# Designing a nanobody against a clostridial CpXC domain protein

A phenylalanine projects from a helix of the target, a CpXC domain-containing protein from Clostridia, right beside an aspartate. Neighbouring helices and strands complete a site that mixes aromatic and charged side chains. The binder was a nanobody, numbered here sequentially along its chain. No design was made or assayed, and all structures and binding effects are predictions.

Target sequence: MSEKVKRNITCPKCGNVKETTLLCSVNASSFNEAHKQIFDDTFFEWTCEKCGETRQLLHPLLYNDIKNRTMIYYIPNVDRRQLVDDRLEAEFPELTDVKKRVVPTINALKEKLYIFDLGLNDMAVELTKLAVAELVTKSQKLNVSEGYLSSYDEEANSIGFEFFVGEAGKPFLQSTRLEVYKRSLEIVETYFKDEDNRQGFLTIDRRWAKEALGQYRKLKK

Starting nanobody: QVQLVESGGGSVQAGGSLRLSCAASGKTSKIQIMGWFRQAPGKEREGVAALRVGVGSTYYADSVKGRFTVSLDNAKNTVYLQMNSLKPEDTALYYCAAVPGFPFSPLAASLYAYWGQGTQVTVSA

Modelled complex:
């Protein structure tokens, strides 16, 4: 089911105003046109019909990944741990047994898609990423701003993350052994297995991971 | 574990075309992206084009958009770079590269694990 929103868009170059229909909801199985467009950065592109000026037009997108039984709500710059949307819950009552996530950026959307396409647990990925980010911070002596799952290889016994380090945001790849992910998964399954029973869409990110780790340390006592 | 062999380089006049090939062999099933990089004398290696295996998303440096096309023949495990409207500035040693991961910076050479030996492209004025 797709939700479309009509919006008047004014070209920042030539001033032309055009009513534009935005695709705000996608129902998808693996490797479809929307998925391709998200990864090649064209899904949110807008082009002026009059002068050809091209811009990113960031708007909310609900991505229903039917195969992976996940629903990812991209809301530009959202800053919430949990988002309850009564309209969406009424529209999708049959999806009560799905993972529901809200993400604030296109790169976070891409990462969630990748995580779930691999069949991984994103809570466990975030705990693993937090541990690996600390290694990068120590070895590079620079703050890392963001990190994204970039590889998972059972034969190489390796899980890898692309970090952006320093003010220039240079990409830096850091891998670790899968045992770190497997331990993170054990923590999630033991202490956080009911997290997905919470109402609405959850933000599962670095802040979530830091809080979860703190709770874990208290609970294992 | 993955070997990459480039071919198709050569000399051409400005405005001409060349098609580079990169045949991949070995444990190729884990490769998720293949890319083309180039290095001119005295310059650093730069990303030219890349393609995600499977979904087929493509990426291009601004300097080659509209002139170069990357494509993949899955049956032959071969990635191609079609280079049209060649300019003297395109003269470089062209490398094929591959990575078994999902880079968010697909034109950053530092993220690629496997590299070919390179093939020379020379464009005369």
């Amino acid at each position: 089911m797709s939700e479309k929103v009509k919006r008047n868009i004014t070209c920042p170059k030539c001033g032309n105003v055009k009513e534009t229909t935005l695709l705000c909801s996608v129902n998808a199985s693996s490797f479809n046109e929307a998925h391709k467009q998200i990864f090649d950065d064209t899904f949110f592109e807008w082009t002026c019909e009059k002068c050809g000026e091209t811009r990113q037009l960031l708007h909310p997108l609900l991505y229903n990944d039917i195969k992976n039984r996940t629903m990812i709500y991209y809301i530009p710059n959202v800053d919430r741990r949990q988002l309850v949307d009564d309209r969406l819950e009424a529209e999708f009552p049959e999806l009560t047994d799905v993972k529901k996530r809200v993400v604030p950026t296109i790169n976070a959307l891409k990462e969630k898609l990748y995580i779930f396409d691999l069949g991984l647990n994103d809570m466990a990925v975030e705990l693993t990423k937090l541990a690996v980010a600390e290694l990068v911070t120590k070895s590079q002596k620079l703050n890392v701003s963001e990190g994204y799952l970039s590889s998972y290889d059972e034969e190489a016994n390796s899980i890898g993350f692309e970090f952006f380090v320093g003010e220039a945001g240079k990409p830096f790849l850091q891998s670790t052994r899968l045992e770190v992910y497997k331990r993170s998964l054990e923590i999630v399954e033991t202490y956080f297995k009911d997290e997905d029973n919470r109402q609405g869409f959850l933000t599962i990110d670095r802040r979530w991971a830091k809080e979860a780790l703190g709770q874990y340390r208290k609970l294992k006592k | 574990q993955v070997q990459l062999v480039e071919s198709g380089g050569g000399s051409v006049q400005a405005g001409g075309s060349l098609r580079l090939s990169c045949a991949a062999s070995g444990k190729t099933s884990k490769i998720q992206i293949m890319g083309w990089f180039r290095q001119a004398p005295g310059k650093e290696r730069e990303g030219v084009a890349a393609l995600r295996v499977g979904v087929g998303s493509t990426y291009y440096a601004d300097s080659v958009k509209g002139r170069f096309t990357v494509s993949l023949d899955n049956a032959k495990n071969t990635v191609y770079l079609q280079m049209n409207s060649l300019k003297p500035e395109d003269t470089a040693l062209y490398y094929c590269a591959a990575v078994p991961g999902f880079p968010f910076s697909p034109l950053a050479a530092s993220l690629y694990a496997y590299w070919g030996q390179g093939t020379q492209v020379t464009v005369s004025a």

In the starting model, the binder's CDR1 made polar contacts with target Y114, D153 and E155. CDR2 lay against target F31, K36, F39 and D40, while CDR3 reached from the helical residues across the strands carrying Y148, S150, E162 and P171. Each variant was built from and compared with the reference, the top-ranked design at that point. Substitutions always refer to the binder.

## 1. K27R

Predicted binding was essentially unchanged by K27R in CDR1. Arginine kept the positive charge and reproduced the lysine's salt bridge with target E155, although binder K30 lost its bridge to target D153. Either basic side chain seemed to suit this acidic patch, and the starting design remained the reference.

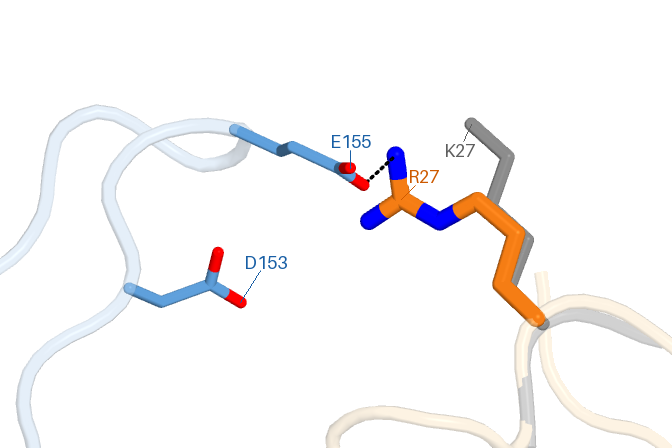
K27R is shown near target D153 and E155, with the old side chain gray, the new one orange and target residues blue. Here and below, any dashes link polar atoms that lie close in one sampled model; the text goes by what most predictions agree on, which may be fewer bonds.

## 2. Y59L

Y59L, in CDR2, ranked about level with the reference. The tyrosine had hydrogen-bonded to the backbone of target F39 and rested against F39 and D40. Leucine, unable to make that bond, settled against D40 and D41, and binder S57 also lost its hydrogen bond to the target K36 backbone. These bonds apparently contributed little. Y59 was retained.

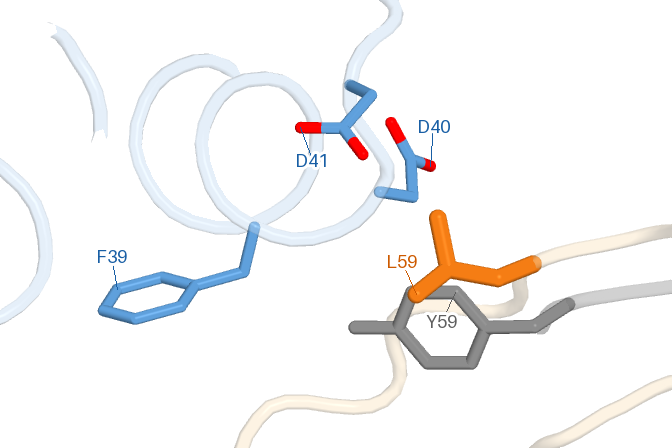
Y59L is shown with target F39, D40 and D41.

## 3. V55I + S110A

With V55I in CDR2 and S110A in CDR3, the nanobody was predicted to bind more tightly. Valine had contacted target F31 and K36, whereas the longer isoleucine lay against F31, H35 and F39, rings that suit an aliphatic partner. Binder S57 gained a hydrogen bond to the target D40 backbone. S110 had only grazed target P171, and alanine made no lasting contact.

The contacts suggest a role for isoleucine, but neither substitution was tested alone. Both entered the new reference.

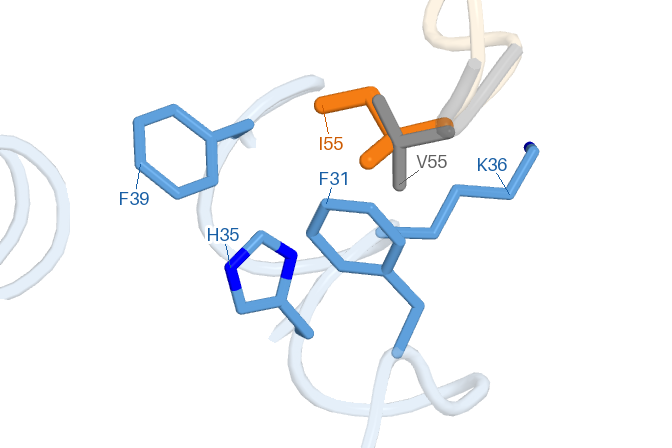
V55I is shown with target F31, H35, K36 and F39.

## 4. S57G

The predicted effect of S57G in CDR2 was negative. Serine had bonded to the backbone of target K36 and D40 while sitting against F39 and D40; glycine only brushed D40. Binder Y59 also lost its packing against target F39, and binder K27 its salt bridge with target E155. Removing the side chain probably left a gap and loosened the loop, so serine stayed.

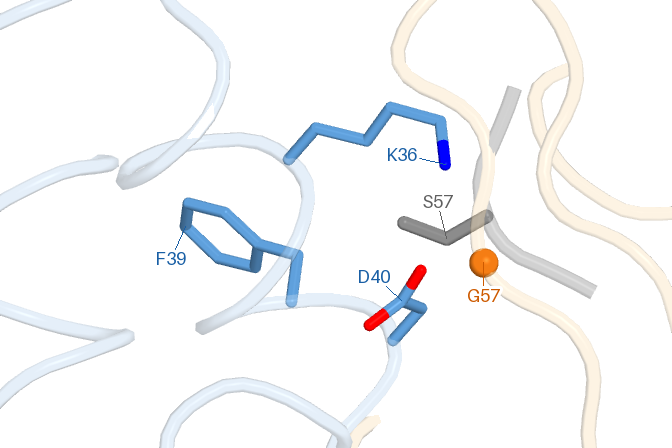
S57G is shown with target K36, F39 and D40.

## 5. G101A

G101A in CDR3 improved predicted binding. Glycine had lightly touched target Y114, S150 and S151, and alanine made similarly faint contact with the two serines. Next door, the backbone of binder F102 gained a further hydrogen bond to target S150, while binder S57 lost its bond to the target D40 backbone.

Because alanine restricts the backbone more than glycine does, it may have steadied CDR3 against the target strand. This variant became the reference.

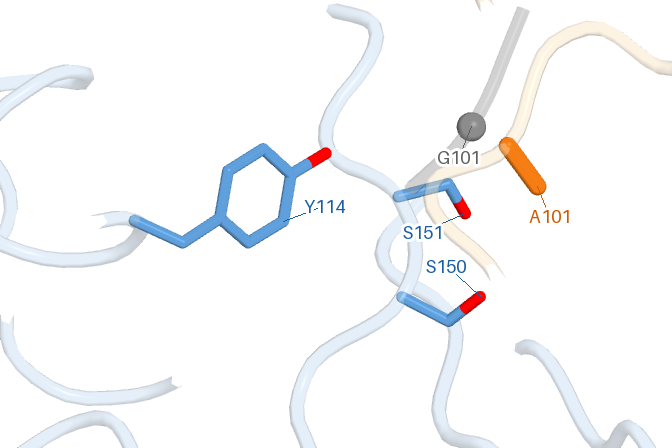
G101A is shown with target Y114, S150 and S151.

## 6. S57R

Predicted binding was much weaker with S57R. Arginine gave up serine's contacts with target K36 and F39, engaging D40 and forming a salt bridge with E45. Other contacts appeared, including a hydrogen bond from binder Y59 to target D41. However, binder I55 left target H35 and F39, and binder Q32 lost its hydrogen bond to target Y114.

The long side chain seems to have shifted the binder at a cost that the salt bridge could not repay. It was discarded.

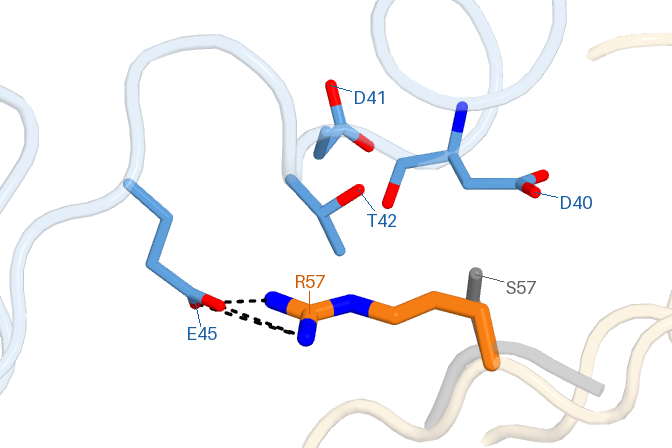
S57R is shown with target D40, D41, T42 and E45, the old binder laid onto the new pose.

## 7. G56P + A101R

The pairing of G56P in CDR2 with A101R in CDR3 ranked far worse. Both new residues made fuller contact than their predecessors, proline with target K36 and arginine with target S151 and L173. Binder R52 reached target F39, but I55 lost that ring, and binder F102 lost its extra bond to target S150.

Proline may have distorted CDR2, or arginine may have crowded the strand. Their effects could not be separated, and neither was kept.

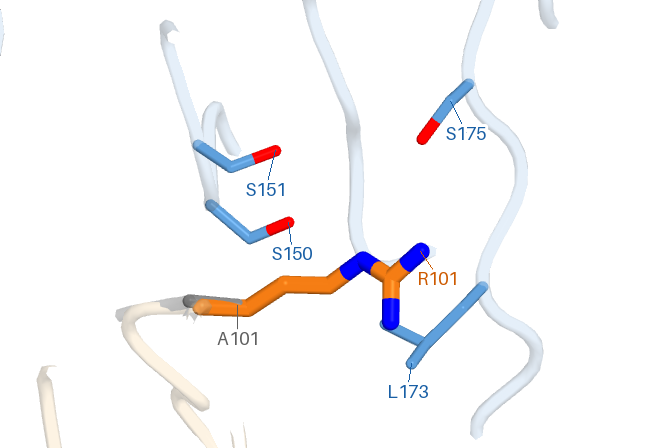
A101R is shown with target S150, S151, L173 and S175.

## 8. S57D

S57D sharply reduced predicted binding. Aspartate lost serine's hydrogen bond to the target K36 backbone and only skimmed K36, F39 and D40. As with arginine, binder I55 came away from target H35 and F39. Repulsion from D40 may have contributed, but since both charges fared badly, a simpler inference is that this spot had little room for a larger, charged group. The reference stood.

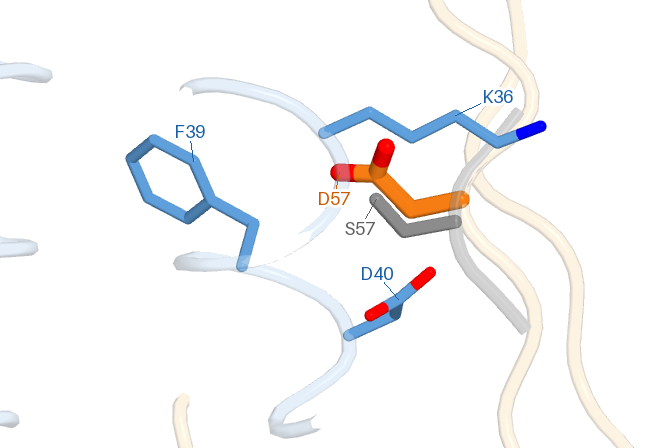
S57D is shown with target K36, F39 and D40.

## 9. F102P + P103L

Together, the CDR3 substitutions F102P + P103L had a strongly negative predicted effect. F102 had lain against target F39, Y114 and S150 and made backbone hydrogen bonds with S150. Proline contacted Y114, S150 and S151 but lost F39 and those bonds. L103 barely reached target E162, and binder Q32 lost its bond to target Y114.

Proline has no backbone NH to donate, making it a plausible cause, although this variant did not isolate it. The pair was dropped.

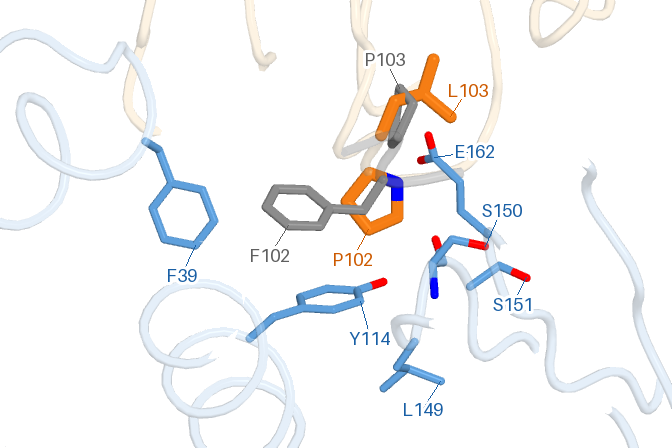
F102P + P103L is shown with target F39, Y114, L149, S150, S151 and E162.

## 10. S57A

Predicted binding was stronger with S57A. Alanine preserved the packing against target F39 and D40 while giving up the hydrogen bond to the K36 backbone. Taken with glycine, arginine and aspartate, this suggested that a small, snug side chain mattered more than a polar bond. A methyl group could fill the space without the cost of stripping water from a hydroxyl. A57 joined the reference.

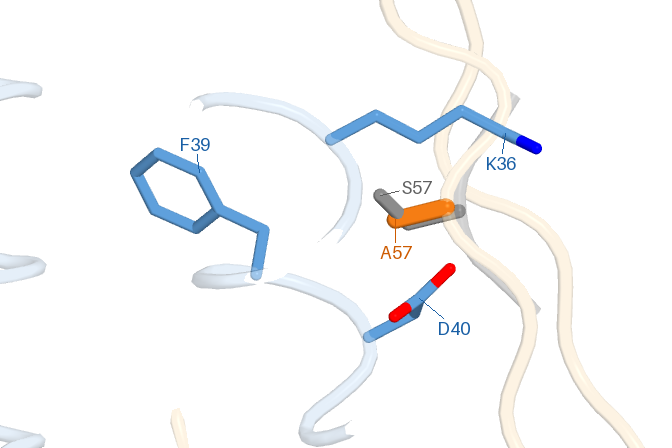
S57A is shown with target K36, F39 and D40.

## 11. F102L

F102L made no appreciable difference to predicted binding. Leucine kept the contact with target Y114 and the backbone hydrogen bonds with S150, but no longer packed against F39 or S150. Binder R52 and A101, respectively, took up those contacts. The aromatic ring therefore appeared dispensable when the backbone pairing survived. The reference kept F102.

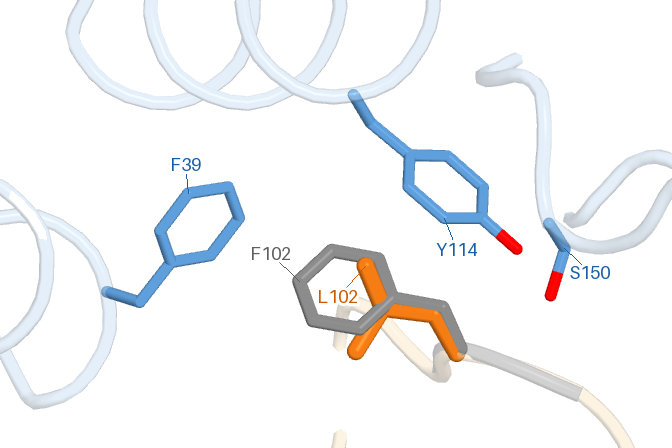
F102L is shown with target F39, Y114 and S150.

## 12. F104H

The nanobody carrying F104H in CDR3 was predicted to bind far more weakly. Phenylalanine had nestled among target N107, K110, E111 and Y148. Histidine held on to N107, Y148 and the backbone-mediated bond to E162, but lost K110 and E111. Binder A101 closed in on target S150, while F102 lost its extra bond there.

Lysine and glutamate have hydrocarbon stems that can line a pocket, and the smaller, more polar ring probably filled this one poorly. F104 stayed.

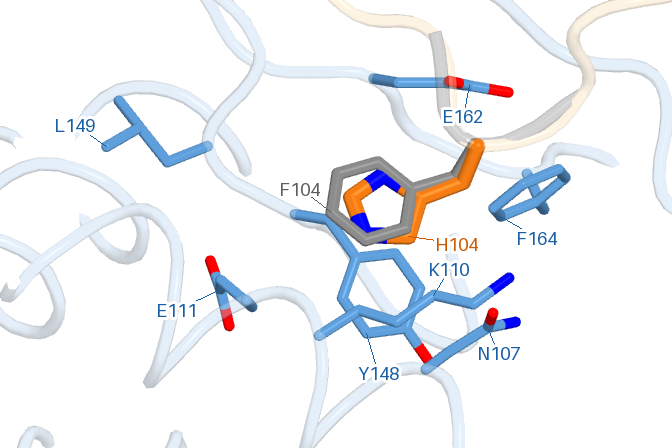
F104H is shown with target N107, K110, E111, Y148, L149, E162 and F164.

## 13. P103L

On its own, P103L ranked better. Proline had made only glancing contact with target S150 and E162, whereas leucine reached target L173, a natural hydrophobic partner. This also pointed to F102P as the likely problem in variant 9, although that variant had still carried S57. L103 was carried into the new reference.

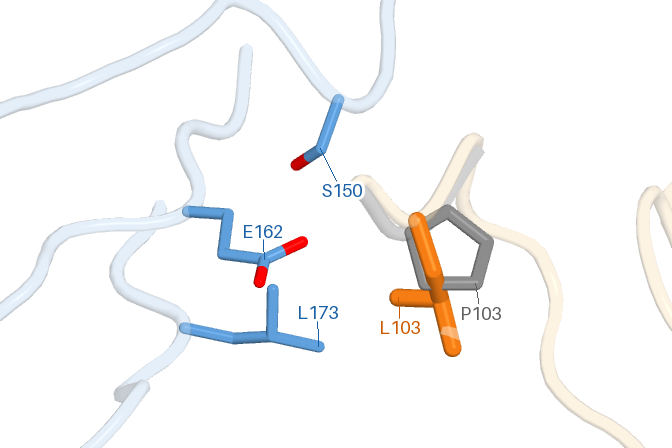
P103L is shown with target S150, E162 and L173.

## 14. Y59D

Y59D left predicted binding about where it was. Aspartate lost the tyrosine's hydrogen bond to the target F39 backbone and its packing against F39 and D40, and brought a negative charge near target D41. The contacts do not explain why this cost so little, though leucine had been tolerated here too. The reference was unchanged.

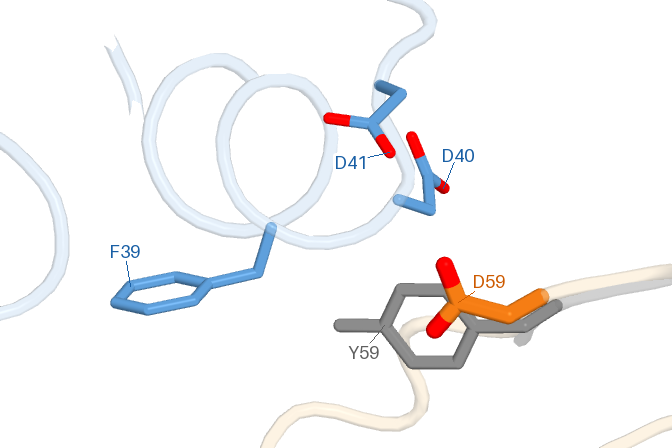
Y59D is shown with target F39, D40 and D41.

## 15. F102L + F104W

The predicted effect of F102L + F104W was neutral. L102 lost target F39 but retained Y114, S150 and the backbone pairing. Tryptophan kept all of phenylalanine's contacts at 104, added packing against target E162 and hydrogen-bonded to the target L149 backbone. As F102L alone had been neutral in an earlier reference, the pocket seemed to accept the larger ring without rewarding it. Neither substitution was adopted.

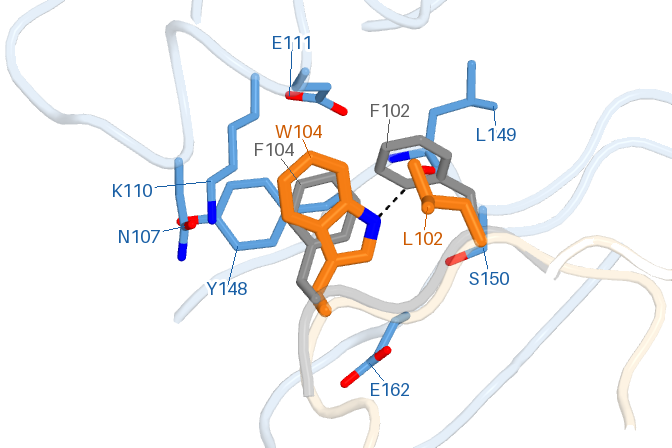
F102L + F104W is shown with target N107, K110, E111, Y148, L149, S150 and E162.

## 16. L103K

With L103K, predicted binding was greatly reduced. Lysine lost the contact with target L173 and only grazed E162, forming no salt bridge despite the opposite charge. Binder S105 also slipped off target P171. Proline had done without L173 too, so the large drop may additionally reflect the cost of an unpaired charge at the interface. Leucine was retained.

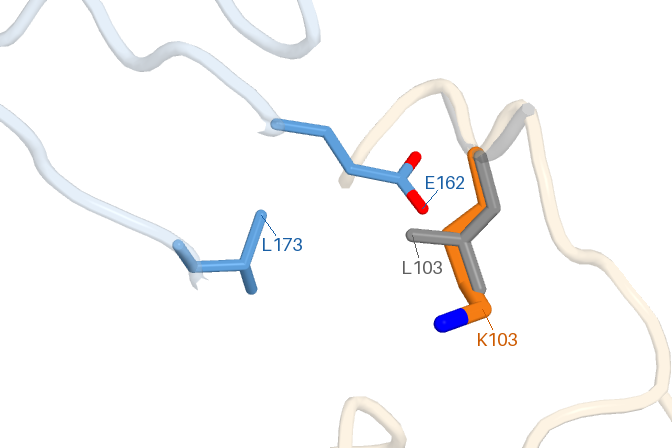
L103K is shown with target E162 and L173.

## The final design and what the target wants

The best design was variant 13, carrying V55I + S57A + G101A + P103L + S110A. It ranked far better than the start, and its interface was predicted with confidence.

Final nanobody: QVQLVESGGGSVQAGGSLRLSCAASGKTSKIQIMGWFRQAPGKEREGVAALRVGIGATYYADSVKGRFTVSLDNAKNTVYLQMNSLKPEDTALYYCAAVPAFLFSPLAAALYAYWGQGTQVTVSA

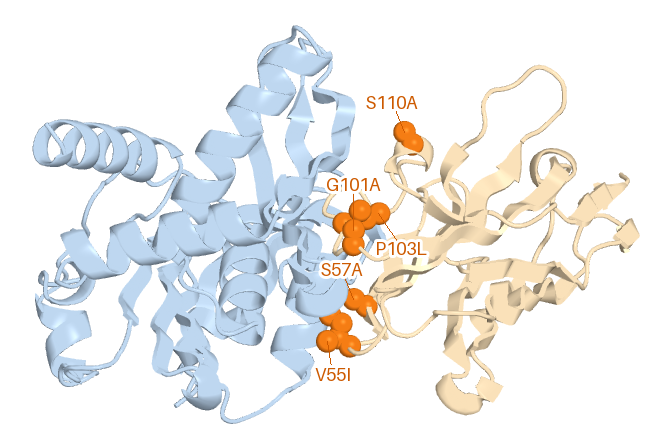
The final complex is shown with the target pale blue, the binder pale orange and side chains that differ from the start as orange spheres.

The predictions favor close, mostly nonpolar contact through CDR2 and CDR3. Around target F39, they favor alanine at binder position 57 and support isoleucine at 55, which was only tested alongside S110A. Along the target strands, they favor alanine at binder 101, a hydrophobic residue at 102 whose backbone can pair with target S150, and leucine at 103 against target L173. Binder 104 is best given a large, hydrophobic aromatic ring to sit among target N107, K110, E111 and Y148.

Binder positions 27 and 59 tolerated the replacements tried. Binder K30, Q32, S105 and L111 also contacted the target in the final model, but were never varied.

The models argue against glycine or charged residues at binder 57, lysine at 103, histidine at 104, the combination G56P + A101R and, probably, proline at 102. Although the site has many acidic residues, added positive charge never improved predicted binding, and the favored substitutions were all small or medium-sized aliphatic residues.